# Sequence edits in a minibinder against a winged helix-turn-helix regulator

The target was a winged helix-turn-helix transcriptional regulator from a Chloroflexota bacterium.

Target sequence: MPRLSSSASGQMTQAELAELLPLLPALTKAMTRRSHEVPAGIKADWRGHGLAPRHMNLLVSLALAGPMSVSELSARLDVGLATASLIVGELGRVGLVVRTEDENDRRRTIVDLAPAHRQAITAFVSRRAGVLKSALEPLQPQERAGLVKGLRAIVAALETASPEDTLAGSPPPLRGKVGVGGPATRRRSSR

Starting binder: MSEEFKKALEEGIEATDKLADRLFDLIEEAKNGAFTEEETEIIKQMYKAANEINMDLYILLQQ

This is the structural model for those sequences.
């Protein structure tokens, strides 16, 4: 095979496209298969819908970094304190986390994985982190950054391909119906 | 971890979070018969995949 010249621009070559496209269905299949590894207590939450990303990532934070305050979780998840507190409450109601008072400040709440699930959740997260580290460790830092940017771009493109976006004149569903919402929430799409 | 890589991870987490939200809305619409059984299964698989990608990006960010 003759060696292909790299493009000097951001335009994708035919060789790059031919290499990339088969990976998308392979990745989807691999991700679907891995969902069977999720601990049963997590998988059954919300009656079979699975945990929302933020709920799962709160568990990930506890598994990787240990017990921490709601304020620390808020910062790690990049959500408001009220949102972090809500997620903690929801996970507590289904028995995935517990709350205790901070020994040094009784007004602080320390969140930890519930003992019944700690080992299973920690093992799952650690195994996943190990697989990810091993897969990415041979890459240069800029190659790893490029991979993440590529995945984000693909996810964003898939997000915009929803059936609602293909129907002209269909308004998007309103969340928390407000008569004076921002221009984006009231903008009609001709697409 | 470089600042560029960290920012890329944060952007990917946000993008996959938004994708998961939209796919969840489609799953809810499927309960009202908006899609065939085959289409519904594809949407559910995409939802699971988006959640898995989101979690993996978050794990990397926490390293």
């Amino acid at each position: 095979m003759p060696r292909l010249s790299s493009s000097a621009s951001g335009q994708m070559t035919q060789a790059e496209l031919a290499e990339l496209l088969p990976l998308l269905p392979a990745l989807t299949k691999a991700m679907t298969r891995r969902s069977h590894e999720v601990p049963a207590g997590i998988k059954a939450d919300w009656r079979g819908h699975g945990l929302a990303p933020r709920h799962m990532n709160l568990l990930v934070s506890l598994a990787l970094a240990g017990p921490m305050s709601v304020s620390e979780l808020s910062a790690r998840l990049d959500v408001g304190l009220a949102t972090a507190s809500l997620i903690v409450g929801e996970l507590g109601r289904v028995g995935l986390v517990v709350r205790t008072e901070d020994e040094n400040d009784r007004r602080r709440t320390i969140v930890d994985l519930a003992p019944a699930h700690r080992q299973a959740i920690t093992a799952f997260v650690s195994r996943r982190a190990g697989v990810l580290k091993s897969a990415l460790e041979p890459l240069q830092p800029q190659e790893r950054a490029g991979l993440v940017k590529g995945l984000r771009a693909i996810v964003a493109a898939l997000e915009t391909a929803s059936p609602e976006d293909t129907l002209a004149g269909s308004p998007p569903p309103l969340r928390g119906k407000v008569g004076v919402g921002g221009p984006a929430t009231r903008r009609r799409s001709s697409r | 971890m470089s600042e560029e890589f960290k920012k890329a991870l944060e952007e990917g987490i946000e993008a996959t979070d938004k994708l998961a939200d939209r796919l969840f809305d489609l799953i809810e619409e499927a309960k009202n018969g908006a899609f065939t059984e085959e289409e519904t299964e594809i949407i559910k698989q995409m939802y699971k995949a988006a959640n898995e990608i989101n979690m993996d990006l978050y794990i990397l960010l926490q390293q």

All structures and binding changes were computational predictions for each variant, not measurements.

## 1. L26T + I59M

Binder Leu26 grazed target Ser162, while Ile59, on helix 2, packed against target Val60, Arg128, Ala129 and Leu132. Versus the parent sequence, here the starting binder, the variant was predicted to bind worse. No reliable pose emerged, but flexible methionine may have fitted this patch less snugly than isoleucine.

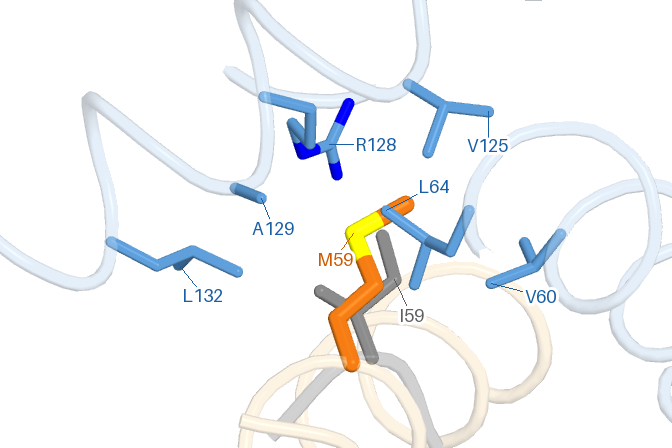
I59M beside target Val60, Arg128, Ala129 and Leu132, with the old side chain gray, the new one orange and target residues blue. These views use one predicted model apiece and draw its polar contacts as dashes; the text follows the consensus of the predictions, so the two can differ.

## 2. A8Y + K18H + Y58M

Binder Ala8 lay against target Val148 and Lys149, and Lys18 brushed target Glu159. Tyr58 packed against target Asn57, Val60 and Leu77 and hydrogen-bonded to Ser61. With these edits in place, predicted engagement of the target weakened. The binder could not be placed confidently. Crowding at position 8 and loss of the tyrosine at 58 were both plausible causes.

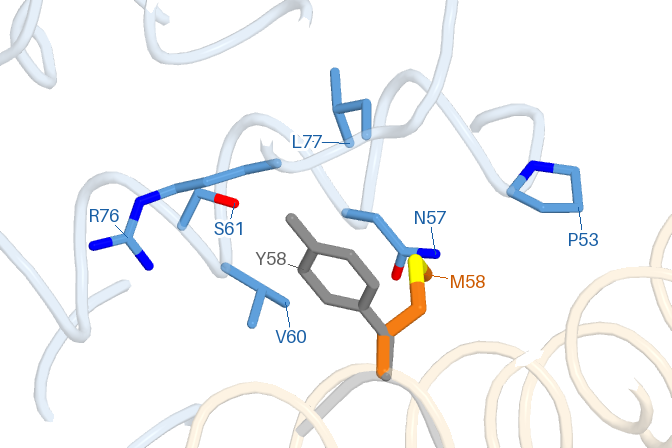
Y58M, overlaid on the parent pose, near target Asn57, Val60, Ser61 and Leu77.

## 3. E11R + Q45N

Binder Glu11 formed a salt bridge with target Arg152, and Gln45 lightly touched target Thr32. The edits made the binder less potent in prediction than the parent sequence. The pose was uncertain, though charge reversal probably replaced attraction to Arg152 with repulsion.

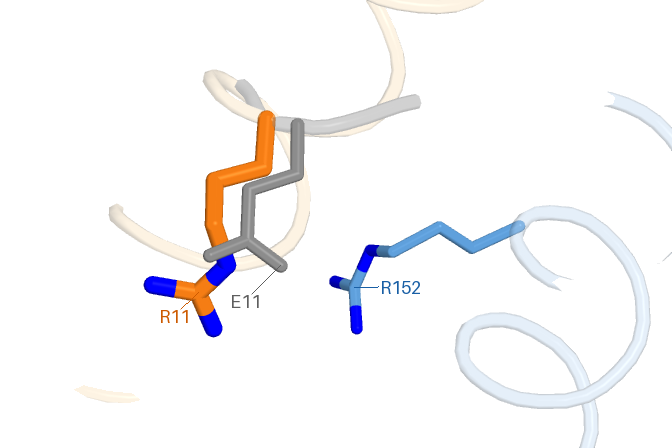
E11R beside target Arg152.

## 4. Q45R + Y58A + Q62E

Binder Gln45 skimmed target Thr32, Tyr58 occupied the site around target Val60 and Ser61, and Gln62 hydrogen-bonded to target Arg76. The variant was predicted to bind worse than the parent sequence. No dependable pose was obtained. Removing the tyrosine ring and hydroxyl was a likely cost, although not one tested alone.

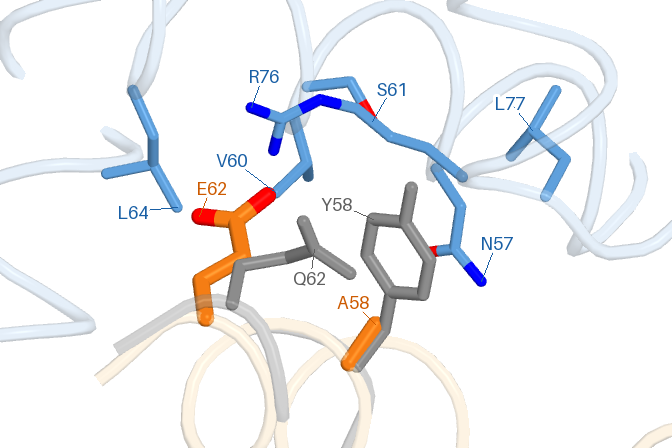
Y58A + Q62E, overlaid on the parent pose, near target Val60, Ser61, Arg76 and Leu77.

## 5. A15L + Q63K

Binder Ala15, on helix 1, rested against target Arg152, and the terminal Gln63 grazed target Leu64 and Ala129. With both edits present, the target was predicted to be engaged less well. The binding geometry was unresolved, but leucine may have been too bulky where alanine allowed a close approach.

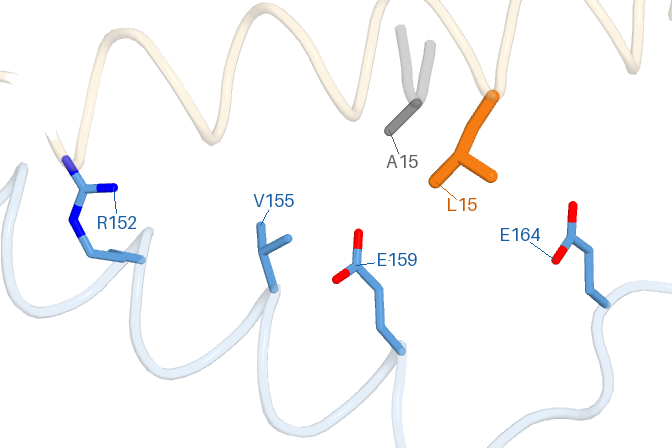
A15L near target Arg152, Val155 and Glu159.

## 6. E52D + I59V

Binder Glu52 packed against target Met31 and formed a salt bridge with Arg128, while Ile59 covered the patch between target Val60 and Leu132. The edits lowered predicted potency relative to the parent sequence. The model gave no trustworthy pose. Each edit removed a carbon, possibly leaving the side chains short of their partners.

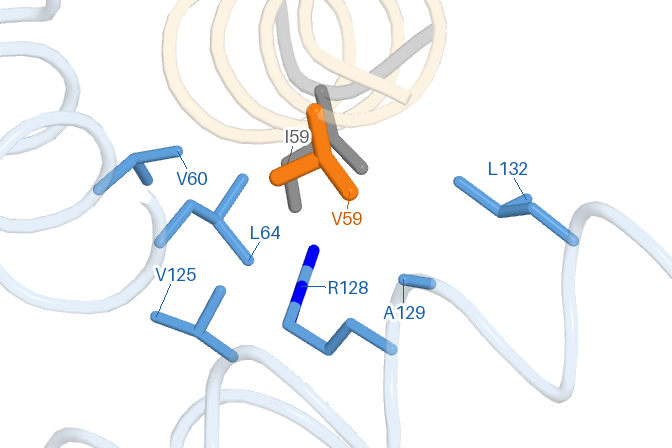
I59V among target Val60, Arg128, Ala129 and Leu132.

## 7. F5Y + N51F

Binder Phe5 packed against target Arg144 and Ala145, and Asn51 against target Pro53. Versus the parent sequence, the variant was predicted to bind far better, and it became the new parent.

Tyr5 kept the same partners, whereas Phe51 spread across target Leu51, Ala52, Pro53 and Met56. Binder Tyr47 gained a hydrogen bond to the backbone of target Leu51, and binder Ile53 reached target Met31. Burial of more nonpolar surface by Phe51 was the likeliest explanation, though neither edit was isolated.

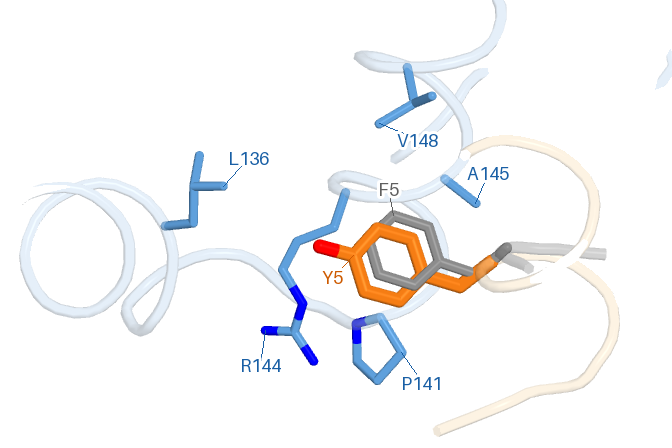
F5Y beside target Arg144, Ala145 and Val148.

## 8. E14K + E39Q

Neither binder Glu14 nor Glu39 had a persistent target contact. With these edits in place, the target was predicted to be engaged about as well as before, and the parent sequence was retained. The new residues also stayed clear of the target, which probably explained the tolerance to altered charge.

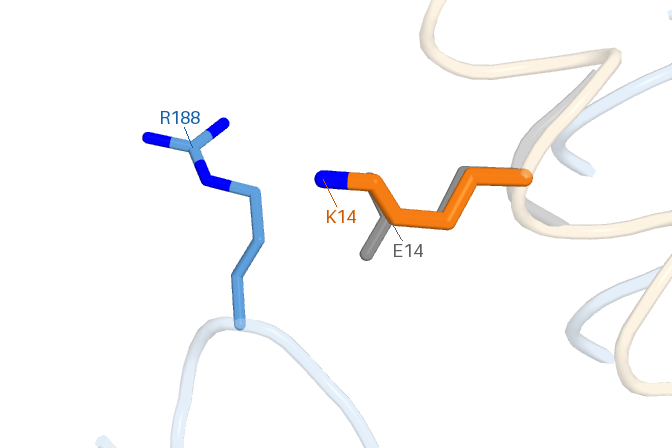
E14K shown with target Arg188.

## 9. L19V + L57V

Binder Leu19 packed against target Val155 and Glu159, and Leu57 against target Val148. The edits left the binder far less potent in prediction. Val19 only grazed its partners, and Val57 made no lasting contact. The pose shifted, and binder Leu60 lost target Leu132. Valine was probably too short at one or both positions, and its lower helix propensity may have contributed.

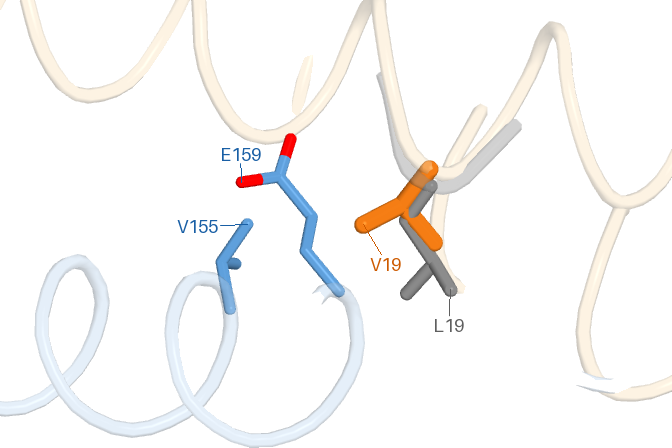
L19V beside target Val155 and Glu159.

## 10. K48D + E52Q

Binder Lys48 brushed target Thr32 and Ser35, while Glu52 contacted target Met31 and paired with Arg128. The variant was predicted to bind better than the parent sequence and replaced it.

In a shifted pose, Asp48 formed a salt bridge with target Arg47. Gln52 hydrogen-bonded to target Arg128 and the Met31 backbone, and packed against Met31 and Ser35. The new charge pair may have helped, as may the glutamine amide, which kept the reach of glutamate while adding a hydrogen-bond donor.

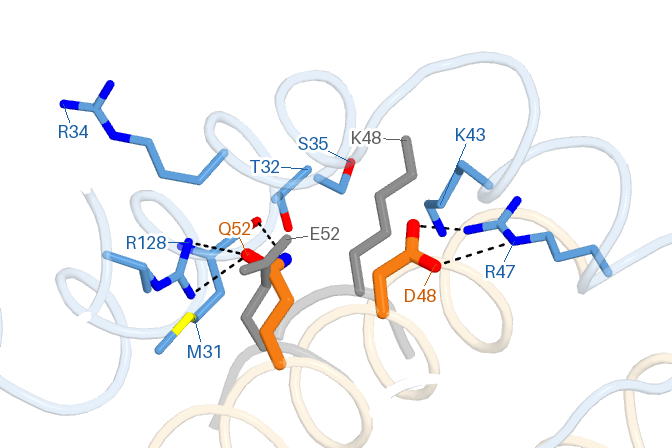
K48D + E52Q near target Met31, Ser35, Arg47 and Arg128.

## 11. Y5I + K7Q + L26M

Binder Tyr5 now lay against target Arg144, Ala145 and Val148, while Lys7 and Leu26 had no stable target contact. With the three edits in place, predicted engagement fell sharply. Ile5 only skimmed target Pro141 and Ala145, the pose moved, and binder Glu4 and Arg22 lost contacts. Gln7 and Met26 remained off the interface, suggesting that loss of the aromatic ring was the main cause.

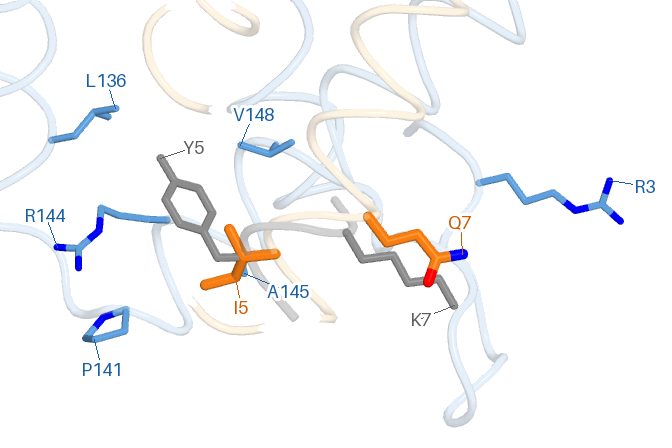
Y5I + K7Q, with target Pro141, Arg144, Ala145 and Val148.

## 12. Q45A + A49T

Binder Gln45 had no regular target contact in this parent, and Ala49 lightly touched target Met31. Predicted potency was about equal to that of the parent sequence, which was kept. Thr49 packed against Met31, and Ala45 grazed target Thr32. Packing gains elsewhere may have been offset by loss of the salt bridge between binder Arg22 and target Glu159.

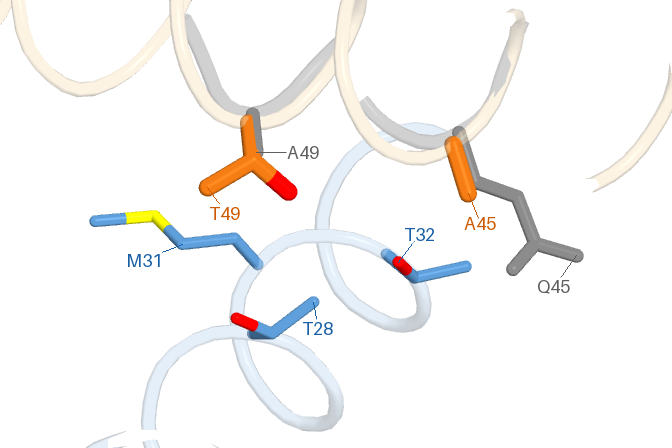
Q45A + A49T near target Thr28, Met31 and Thr32.

## 13. E4D + Y58L

Binder Glu4 packed against target Ala145 and formed a salt bridge with Lys149. Tyr58 contacted target Asn57, Val60 and Leu77 and hydrogen-bonded to Ser61 and the Arg76 backbone. Versus the parent sequence, predicted binding was far worse.

Asp4 kept only the salt bridge, Leu58 kept only Asn57, and the pose shifted. Together with the methionine and alanine variants, this suggested that position 58 needed both the ring and the hydroxyl of tyrosine.

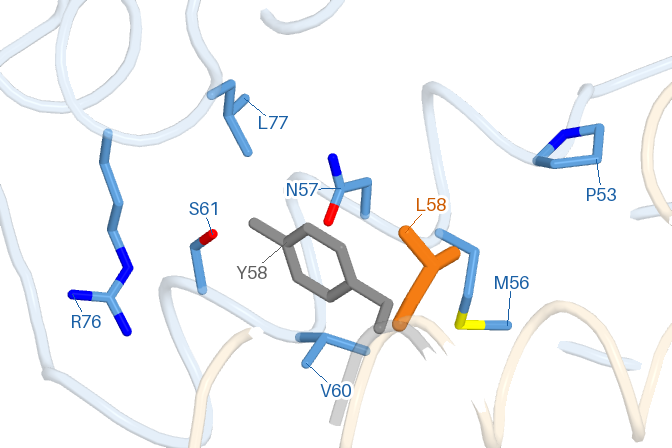
Y58L among target Asn57, Val60, Ser61, Arg76 and Leu77.

## 14. K7P + K18R

Binder Lys7 sat in helix 1 without a steady target partner, and Lys18 brushed target Glu159. With these edits in place, the target was predicted to be engaged much less well. Arg18 gained a salt bridge to Glu159, but the pose changed and binder Glu4, Leu19 and Arg22 lost packing. Pro7 made no lasting contact and, lacking a backbone NH, probably distorted the helix.

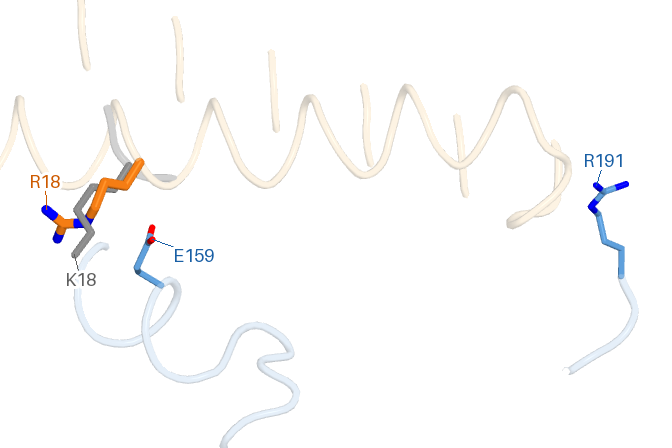
K18R with target Glu159 and Arg191.

## 15. N32K + A49T + I53L

Binder Asn32 had no consistent target contact, Ala49 grazed target Met31, and Ile53 packed against target Leu151. The edits raised predicted potency over the parent sequence and were carried forward.

Thr49 and Leu53 both packed against Met31, Lys32 stayed off the interface, and binder Ala15 gained target Val155. Because A49T had appeared in a neutral variant, Leu53, alone or with Thr49, was the more plausible source of the gain.

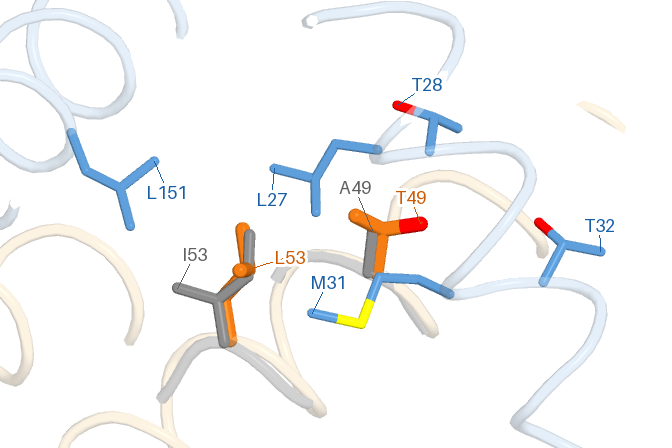
A49T + I53L near target Thr28, Met31 and Leu151.

## Final design and target preferences

The best design carried F5Y + N32K + K48D + A49T + N51F + E52Q + I53L. It had a confidently modelled interface and was predicted to bind far better than the starting binder.

Final binder: MSEEYKKALEEGIEATDKLADRLFDLIEEAKKGAFTEEETEIIKQMYDTAFQLNMDLYILLQQ

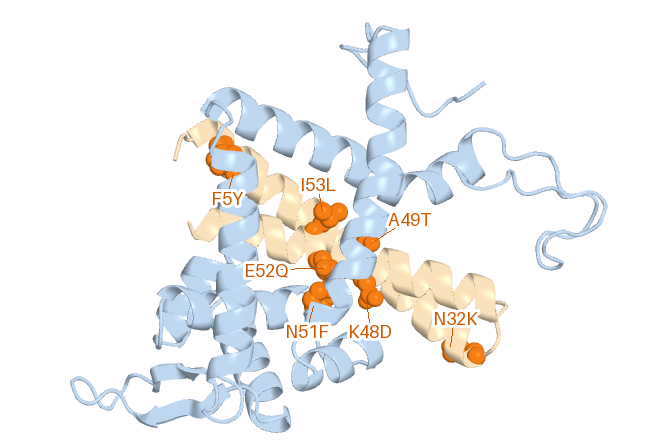
The final complex, with the target pale blue, the binder pale orange and side chains differing from the start as orange spheres.

Because edits always came in groups, the preferences at single positions remained inferences. On binder helix 1, the predictions favored an aromatic ring at 5 against target Arg144 and Ala145, small residues at 8 and 15, an acid at 11 facing target Arg152, and leucine at 19 against target Val155.

On helix 2, they favored aspartate at 48 for target Arg47, phenylalanine at 51 over target Pro53 and Met56, and glutamine at 52 between target Met31 and Arg128. Thr49 and Leu53 added packing on target Met31. Leu57 against target Val148, Tyr58 at target Ser61 and Ile59 between target Val60 and Leu132 were best retained.

The predictions argued against shortening interface side chains, replacing Tyr58, adding bulk at the close-packed alanines, placing positive charge opposite target Arg152, or introducing proline into helix 1.